Designing a minibinder against a HEAT repeat protein

The binder covered a largely helical, acidic surface near the end of the target chain, a HEAT repeat domain-containing protein from Oscillospiraceae. All structures and binding effects described here were predicted by computation, and none is an experimental finding.

Target sequence: MTEEIIERLEEYLGSEEFEYEAENCMEELDESGEGINAVLPLLRFLERHPMADISMTSAVVRYMEQFYGRGYENILMDSVRRRPTVHTVRMLGRLRNAAIDEGQDGEEFEDVLIDVLSSEAEDEIKDTVRELI

Starting binder, 82 residues: SEEEQIKAIKRFYADLFKYLKENSGLTPQEIINIGVDLLPFIPENLRKIGFLLAKQAFREAFPNARSVLKSKKVQKMAKKLN

Folding the sequences together gives this model.
């Protein structure tokens, strides 16, 4: 169940074992058949920990990014609008870069990123956005 | 503060482009060119952000003329600020 998997992520957050446990958690989530339905709960988890020490190569990030082109983009943009995090702004920056690489201009993603700069987000998150744009 | 400056720049371009759209008879190309010409009045450290905010405001005001942002003048400014 997605909630139980999120509880395990919360339990291990901040430990040296977090990324190893995240691999196990995401493997179980994949096997559960939740698919894209788990993206929103995982984004809510990131929103609760906006500056947590989570790798951009984490299984958590990779699980969500697998749904690129299948609805992930809108769910991510809504998450950043709701509550920016150091991780989700970087994930959104990846979408912008991917759009540019495909011959599009990435403007919808860029607009969401820029609005972070005038939001109540923490300075570290705003600094992350400045780095990306 | 920088946050307050960014909010002010965003509001400025939104209001400017709305006003010009409703009252000037200028084409969308002429309106964005005015927006680009005003960038030197933005502090240098915020000028790239100001350009992005101007394009954002333009897209909102002129959803059917977004191709104007690919014009020579707009692209030249994008390159200059990069």
């Amino acid at each position: 169940m997605t909630e139980e998997i999120i509880e395990r992520l919360e339990e291990y957050l901040g430990s040296e074992e977090f990324e190893y446990e995240a691999e196990n958690c995401m493997e179980e989530l994949d096997e559960s058949g939740e698919g894209i339905n788990a993206v929103l709960p995982l984004l809510r988890f990131l929103e609760r920990h906006p500056m947590a020490d989570i790798s951009m190569t984490s299984a958590v990030v990779r699980y969500m990014e697998q749904f690129y082109g299948r609805g992930y983009e809108n769910i991510l943009m809504d998450s950043v609008r709701r509550r920016p995090t150091v991780h989700t702004v970087r994930m959104l920056g990846r979408l912008r870069n991917a759009a540019i690489d495909e011959g599009q201009d990435g403007e919808e993603f860029e607009d969401v990123l820029i609005d972070v700069l005038s939001s109540e987000a923490e300075d570290e998150i705003k600094d992350t956005v400045r780095e990306l744009i | 503060s920088e946050e307050e400056q960014i909010k002010a720049i965003k509001r400025f371009y939104a209001d400017l482009f709305k006003y010009l759209k409703e009252n000037s008879g200028l084409t969308p190309q002429e309106i964005i060119n005015i927006g680009v010409d005003l960038l030197p009045f933005i502090p240098e450290n915020l000028r790239k952000i100001g350009f992005l905010l101007a394009k954002q405001a333009f897209r909102e005001a002129f959803p059917n003329a977004r191709s104007v942002l690919k014009s020579k003048k707009v692209q030249k400014m994008a390159k200059k600020l990069n």

The target presented a row of acids (Glu107, Asp111 and Asp115), a hydrophobic patch (Ile114, Leu117 and Ile133), and a flank made of Ser118, Lys126 and Arg130. The binder's first helix met the flank and Asp115, while its third lay across the patch and the acids. Each design was built on the best binder so far, called the template, and compared with it.

1. Take E2K+I6L+K48Y+R59A, which was predicted to hurt binding badly. No reliable pose emerged. In the template, binder Glu2 had paired with target Arg130, Lys48 had hydrogen-bonded to the Ile133 backbone, and Arg59 had bridged Glu107 and Asp111. Reversing one charge and removing two probably cost too much, though the changes could not be separated.

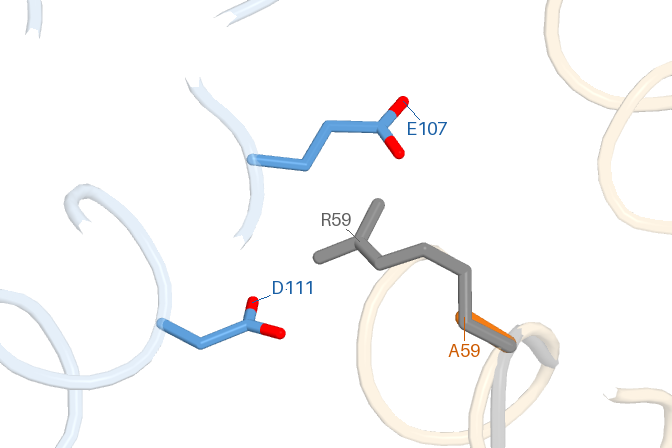
R59A laid onto the template's pose, with the old side chain gray, the new one orange, and target Glu107 and Asp111 blue. Throughout, dashed lines are the polar contacts of just the one model drawn; the text follows the consensus of the predictions, so the two can differ.

2. For the binder carrying K7A+A14N+Q29K+Q56R, the predicted association was favored over the template. Binder Gln56 had hydrogen-bonded to target Asp115 and the Asp111 backbone; arginine kept the backbone bond and formed salt bridges with both acids. That seemed the likeliest source of the gain, since Ala7 largely gave up packing on Ser118 and positions 14 and 29 made no lasting contact. This became the template.

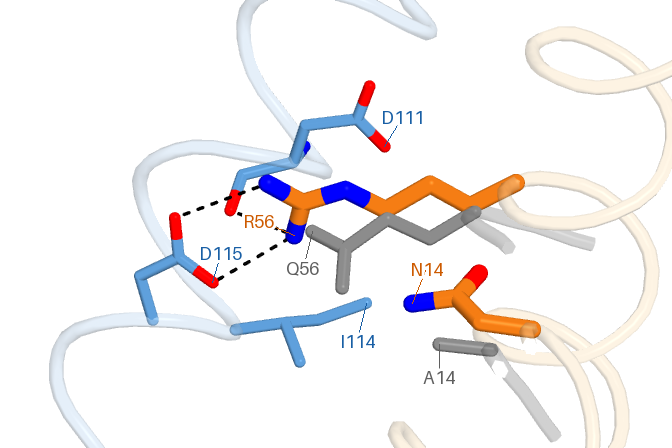
Q56R and A14N, with target Asp111, Ile114 and Asp115.

3. D15E+E60N+R66K was expected to leave binding about as it was. Binder positions 15 and 60 stayed clear of the target, and Lys66 merely grazed Glu107, so the interface had scarcely changed. The template was kept.

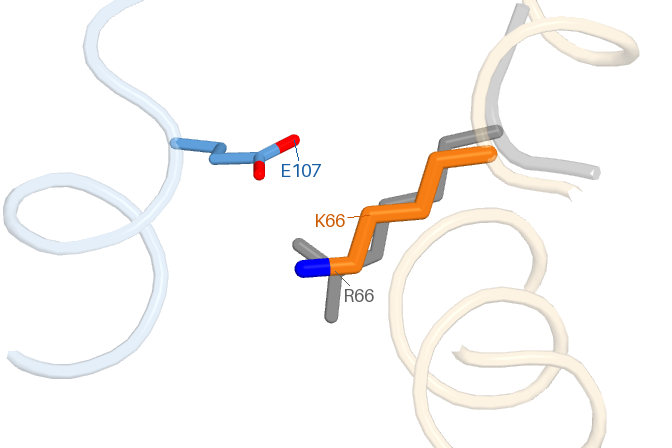
R66K, with target Glu107.

4. With E60N+A65D+K72E in place, the binder was predicted to outperform the template. None of these positions held a steady contact before or after, and binder Glu3 even lost its packing on target Lys126. The contacts did not explain the gain, but all three changes were carried forward.

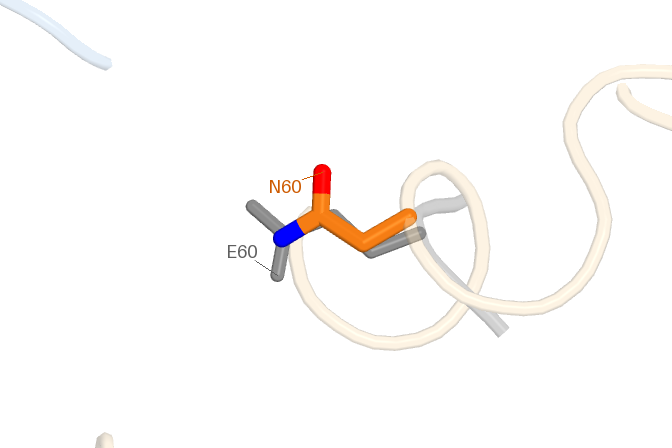
E60N, with no target residue close enough to be drawn.

5. Modeling suggested that, upon Y13F+A57G, the binder gained affinity. Neither position engaged the target, but binder Arg66, in the fourth helix, acquired a salt bridge with target Glu107. A small adjustment in helix packing may have brought it within reach. This design became the template.

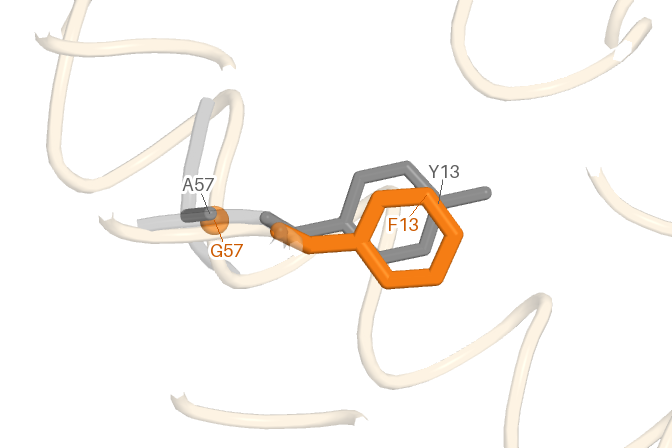
Y13F and A57G, with no target residue close enough to be drawn.

6. Relative to the template, K48R+I49T+R59Y+L69H greatly weakened the predicted association. The complex could not be placed with confidence. Tyrosine could not replace binder Arg59's salt bridges to Glu107 and Asp111, and threonine offered less hydrophobic surface than Ile49 had laid against target Leu117. Either loss may have mattered.

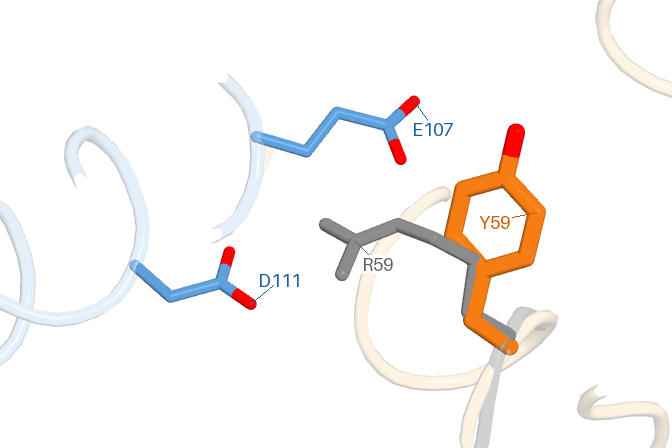
R59Y laid onto the template's pose, with target Glu107 and Asp111.

7. Consider E2I+K48D, which was predicted to harm binding severely. The binder adopted a different pose, in which its new Asp48 took over the salt bridge with target Arg130 and Ile2 only brushed Ser118. Lys48's bond to the Ile133 backbone was gone. The replacement ion pair evidently did not make up for the original arrangement.

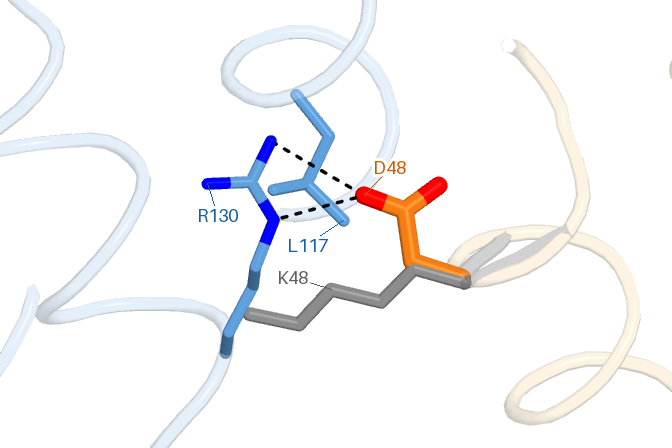
K48D, with the template laid onto the variant's pose and target Leu117 and Arg130 drawn.

8. For the binder carrying E2D+E3N+K10R+L52V, the modeled association was strongly disfavored. Binder Asp2 hardly reached target Arg130, and Asn3 hydrogen-bonded to that arginine in place of Glu3's contacts with Ser118 and Lys126. Arg10 kept the Asp115 bridge and added a bond to Ser118, and Val52 packed on Glu110 and Ile114, but Lys48 let go of Ile133. The shorter side chains at 2 and 3 may have loosened the flank.

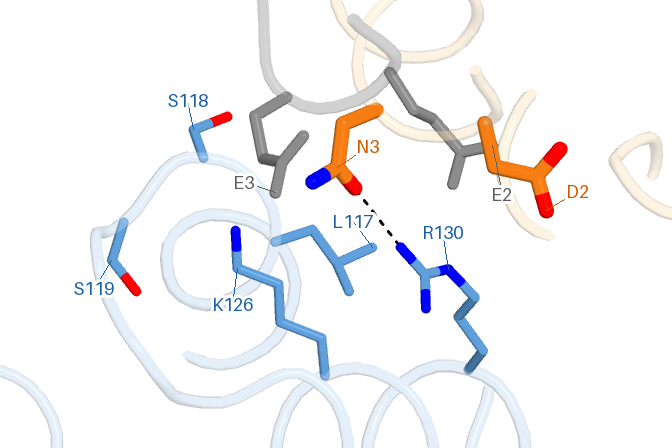
E3N and E2D, with target Ser118, Lys126 and Arg130 among the residues drawn.

9. T27S+R56K was expected to weaken binding sharply. Binder position 27 lay in a loop without target contact. Lys56 still bridged Asp115 but lost both the salt bridge and the backbone bond to Asp111, and new packing of Ile49 on target Ile114 did not compensate. Charge alone seemed insufficient: arginine's broad guanidinium group could serve two acids where lysine served one.

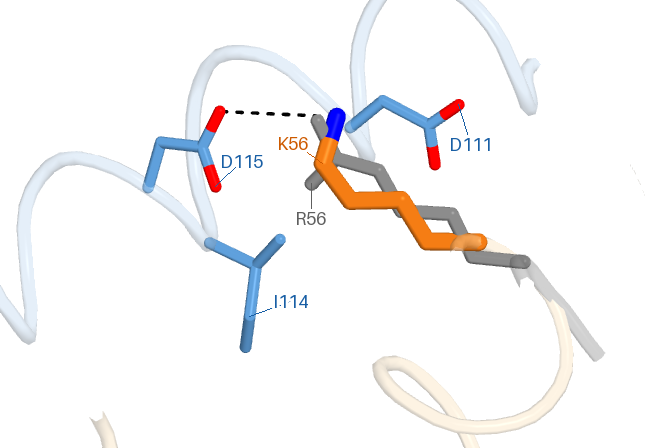
R56K, with target Asp111, Ile114 and Asp115.

10. With E2D+R56N in place, the binder was predicted to fall far short of the template. It found no dependable pose. Both side chains were shorter, and position 56 was now neutral, which likely undermined the salt bridges to target Arg130, Asp111 and Asp115 together.

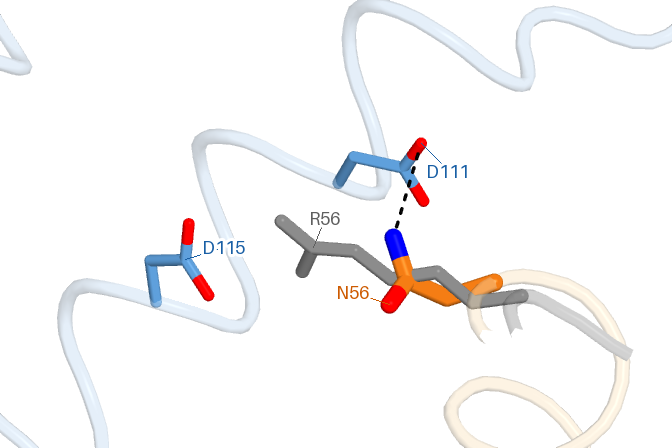
R56N, with target Asp111 and Asp115.

11. Modeling suggested that, upon I6Y+K10V+L52E+L53M, the binder lost much of its affinity. Its placement became uncertain. Binder Ile6 had rested on target Leu117 and Ser118, and both leucines on Ile114. Glu52 would put a charge against that hydrophobic residue, among acids, while Val10 could not pair with Asp115; both were plausible liabilities.

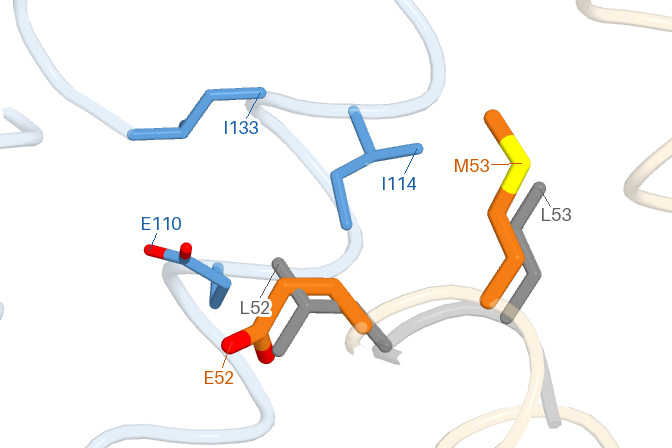
L52E and L53M, with target Glu110, Ile114 and Ile133.

12. Relative to the template, A7K+F13Y+R56Q+D65A markedly weakened the predicted association. All four changes restored starting residues. Binder Lys7 regained packing on target Ser118, but Gln56 kept only packing on Asp111 and a hydrogen bond to Asp115. Losing both salt bridges was the most visible cause, although the reversions at 13 and 65, away from the target, may have contributed.

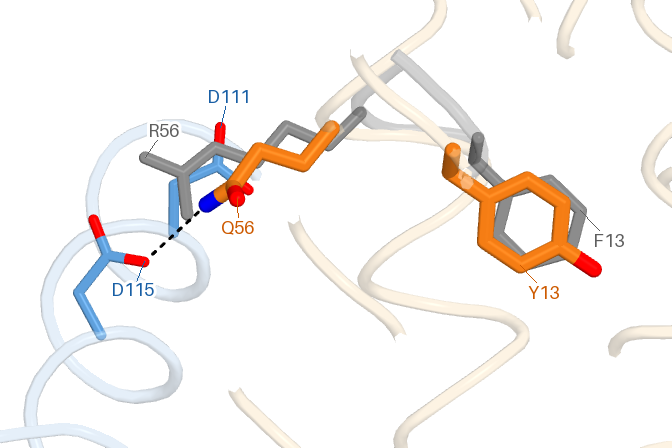
R56Q and F13Y, with target Asp111 and Asp115.

13. Next came E3Q+A7K+N64D+R66K, which was predicted to help binding. Binder Gln3 stayed on target Ser118 and traded the Lys126 salt bridge for hydrogen bonds to both Lys126 and Glu120. A neutral amide can partner either charge, which probably suited this mixed spot. Lys7 packed on Ser118 again, Lys66 preserved the Glu107 bridge, and Asp64 made no steady contact. All four changes entered the template.

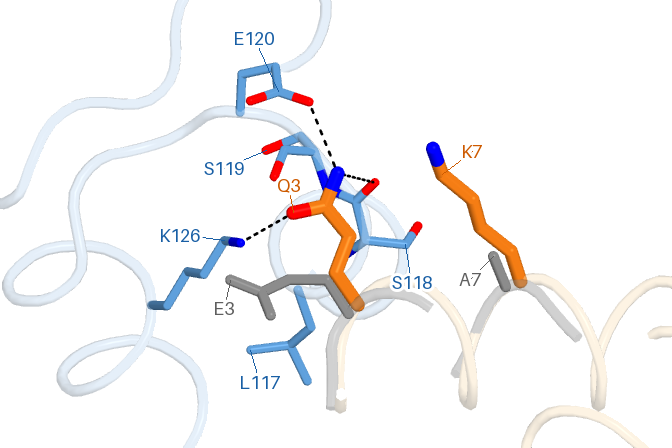
E3Q and A7K, with target Ser118, Glu120 and Lys126 among the residues drawn.

14. For the binder carrying E2Q+K7Q+R56Y+R59Q, the computed association was heavily disfavored. No convincing pose remained. Four charged interface residues had become neutral, presumably removing the salt bridges from binder positions 56 and 59 to the acidic row and from position 2 to target Arg130.

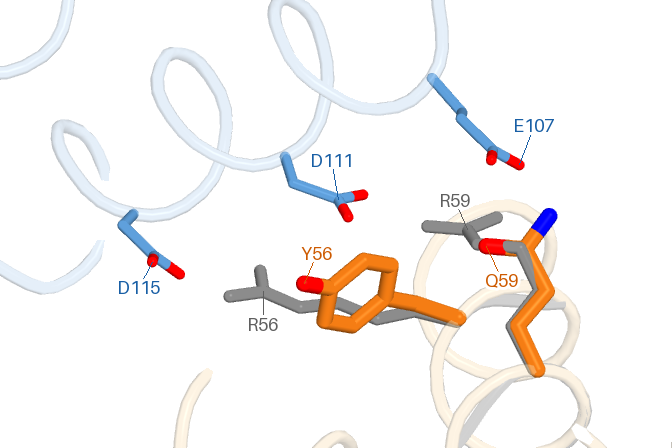
R56Y and R59Q laid onto the template's pose, with target Glu107, Asp111 and Asp115.

15. E2V+Q3N+K7R+R56E was expected to weaken binding drastically. Here too the pose was unresolved. Binder Glu56 would face target Asp111 and Asp115 with a like charge, and Val2 could not pair with Arg130. These probable penalties obscured any effect of the milder changes at 3 and 7.

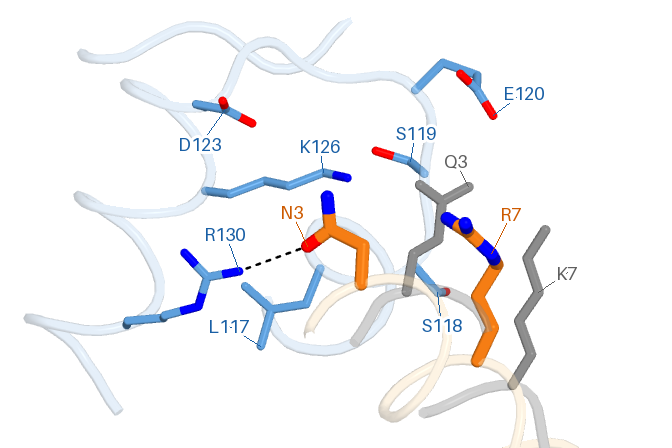
Q3N and K7R, with target Ser118, Glu120, Lys126 and Arg130 among the residues drawn.

16. With K7R+K10Q+L52F in place, the binder was predicted to underperform the template. Binder Arg7 added a bond to the target's Ser118 backbone and Phe52 reached Ile133, but Gln10 lost the Asp115 salt bridge and Leu53 came off Ile114. The lost charge, or crowding of Leu53 by the ring, may have outweighed the new contacts.

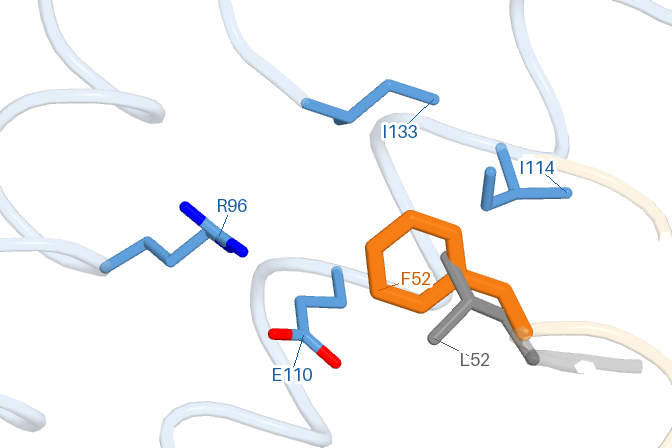
L52F, with target Arg96, Glu110, Ile114 and Ile133.

17. Modeling suggested that, upon K10A+K48D+R56K+K66R, the binder suffered a large loss of affinity. Binder positions 10, 48 and 66 disengaged from target Asp115, Ile133 and Glu107, respectively, and Lys56 again bridged only Asp115. Ile49 and Leu52 found extra packing, while Ile6 left Ser118. Arg66 had reached Glu107 in an earlier template, so its release probably reflected the accompanying changes.

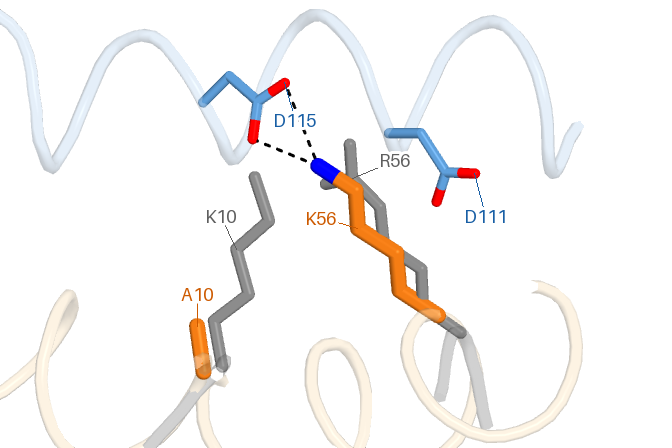
R56K and K10A, with target Asp111 and Asp115.

18. Relative to the template, Q3E+K7F+N14S+G50A substantially weakened the predicted association. Binder Glu3 recovered the salt bridge with target Lys126 but lost the bond to Glu120, and Phe7 scarcely met Ser118. Positions 14 and 50 stayed off the target. These modest differences did not fully explain so large a drop, as earlier templates had tolerated Glu3.

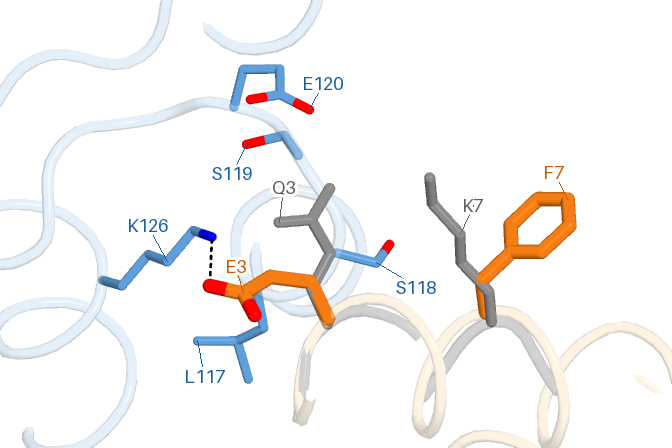
Q3E and K7F, with target Ser118, Glu120 and Lys126 among the residues drawn.

19. Take Q3E+E4R+R59K+A78K, which was predicted to hurt binding greatly. Binder Glu3 again lacked the Glu120 bond, Lys59 held Glu107 but not Asp111, and Ile49 left target Leu117. Lys55 gained a bridge to Glu107, Lys78 skimmed Asp105, and Arg4 made no steady contact. As at position 56, lysine appeared unable to span two acids, though that change was not isolated.

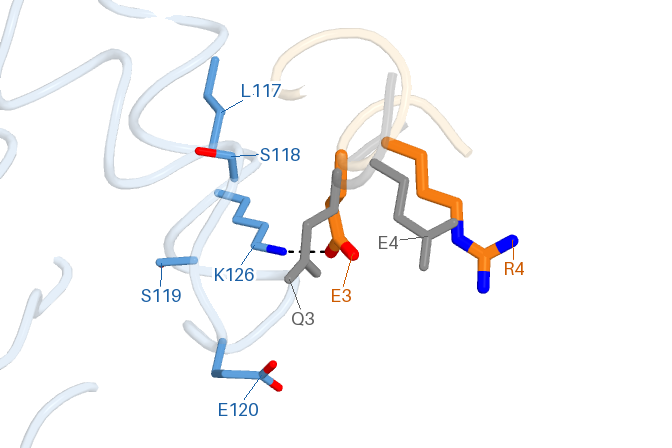
Q3E and E4R, with target Ser118, Glu120 and Lys126 among the residues drawn.

The best binder was design 13, which had a confidently modeled interface and was predicted to bind far better than the start. It carried E3Q+Y13F+A14N+Q29K+Q56R+A57G+E60N+N64D+A65D+R66K+K72E.

Final sequence: SEQEQIKAIKRFFNDLFKYLKENSGLTPKEIINIGVDLLPFIPENLRKIGFLLAKRGFRNAFPDDKSVLKSEKVQKMAKKLN

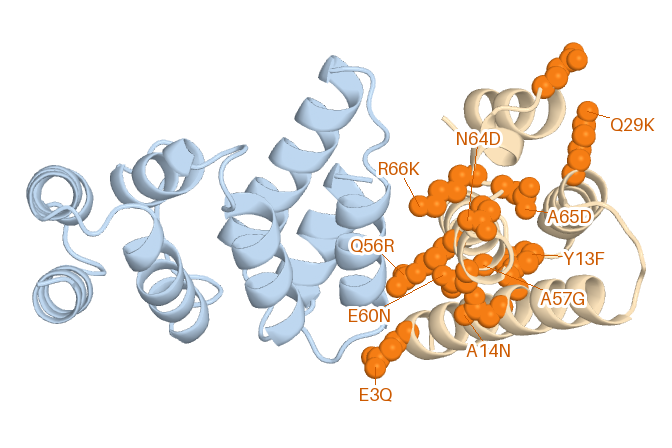
The final complex, with the target pale blue, the binder pale orange, and side chains differing from the start as orange spheres.

Taken together, the predictions favored long, positive side chains along the target's acidic row: binder Arg56 for Asp111 and Asp115, Arg59 for Glu107 and Asp111, Lys10 for Asp115, and lysine or arginine at 66 for Glu107. The case was strongest at 56, where every design that replaced arginine fared much worse. On the hydrophobic patch they favored aliphatic residues, with binder Ile6 and Ile49 on Leu117 and Leu52 and Leu53 on Ile114, bordered by Lys48 bonding to the Ile133 backbone. On the flank they favored binder Glu2 for Arg130, a neutral Gln3 between Glu120 and Lys126, and Lys7 against Ser118.

Since changes always came in groups, these preferences remained inferences. The predictions argued against shortening or neutralizing Glu2, putting an acid at 48, 52 or 56, and substituting lysine for an arginine that spanned two acids.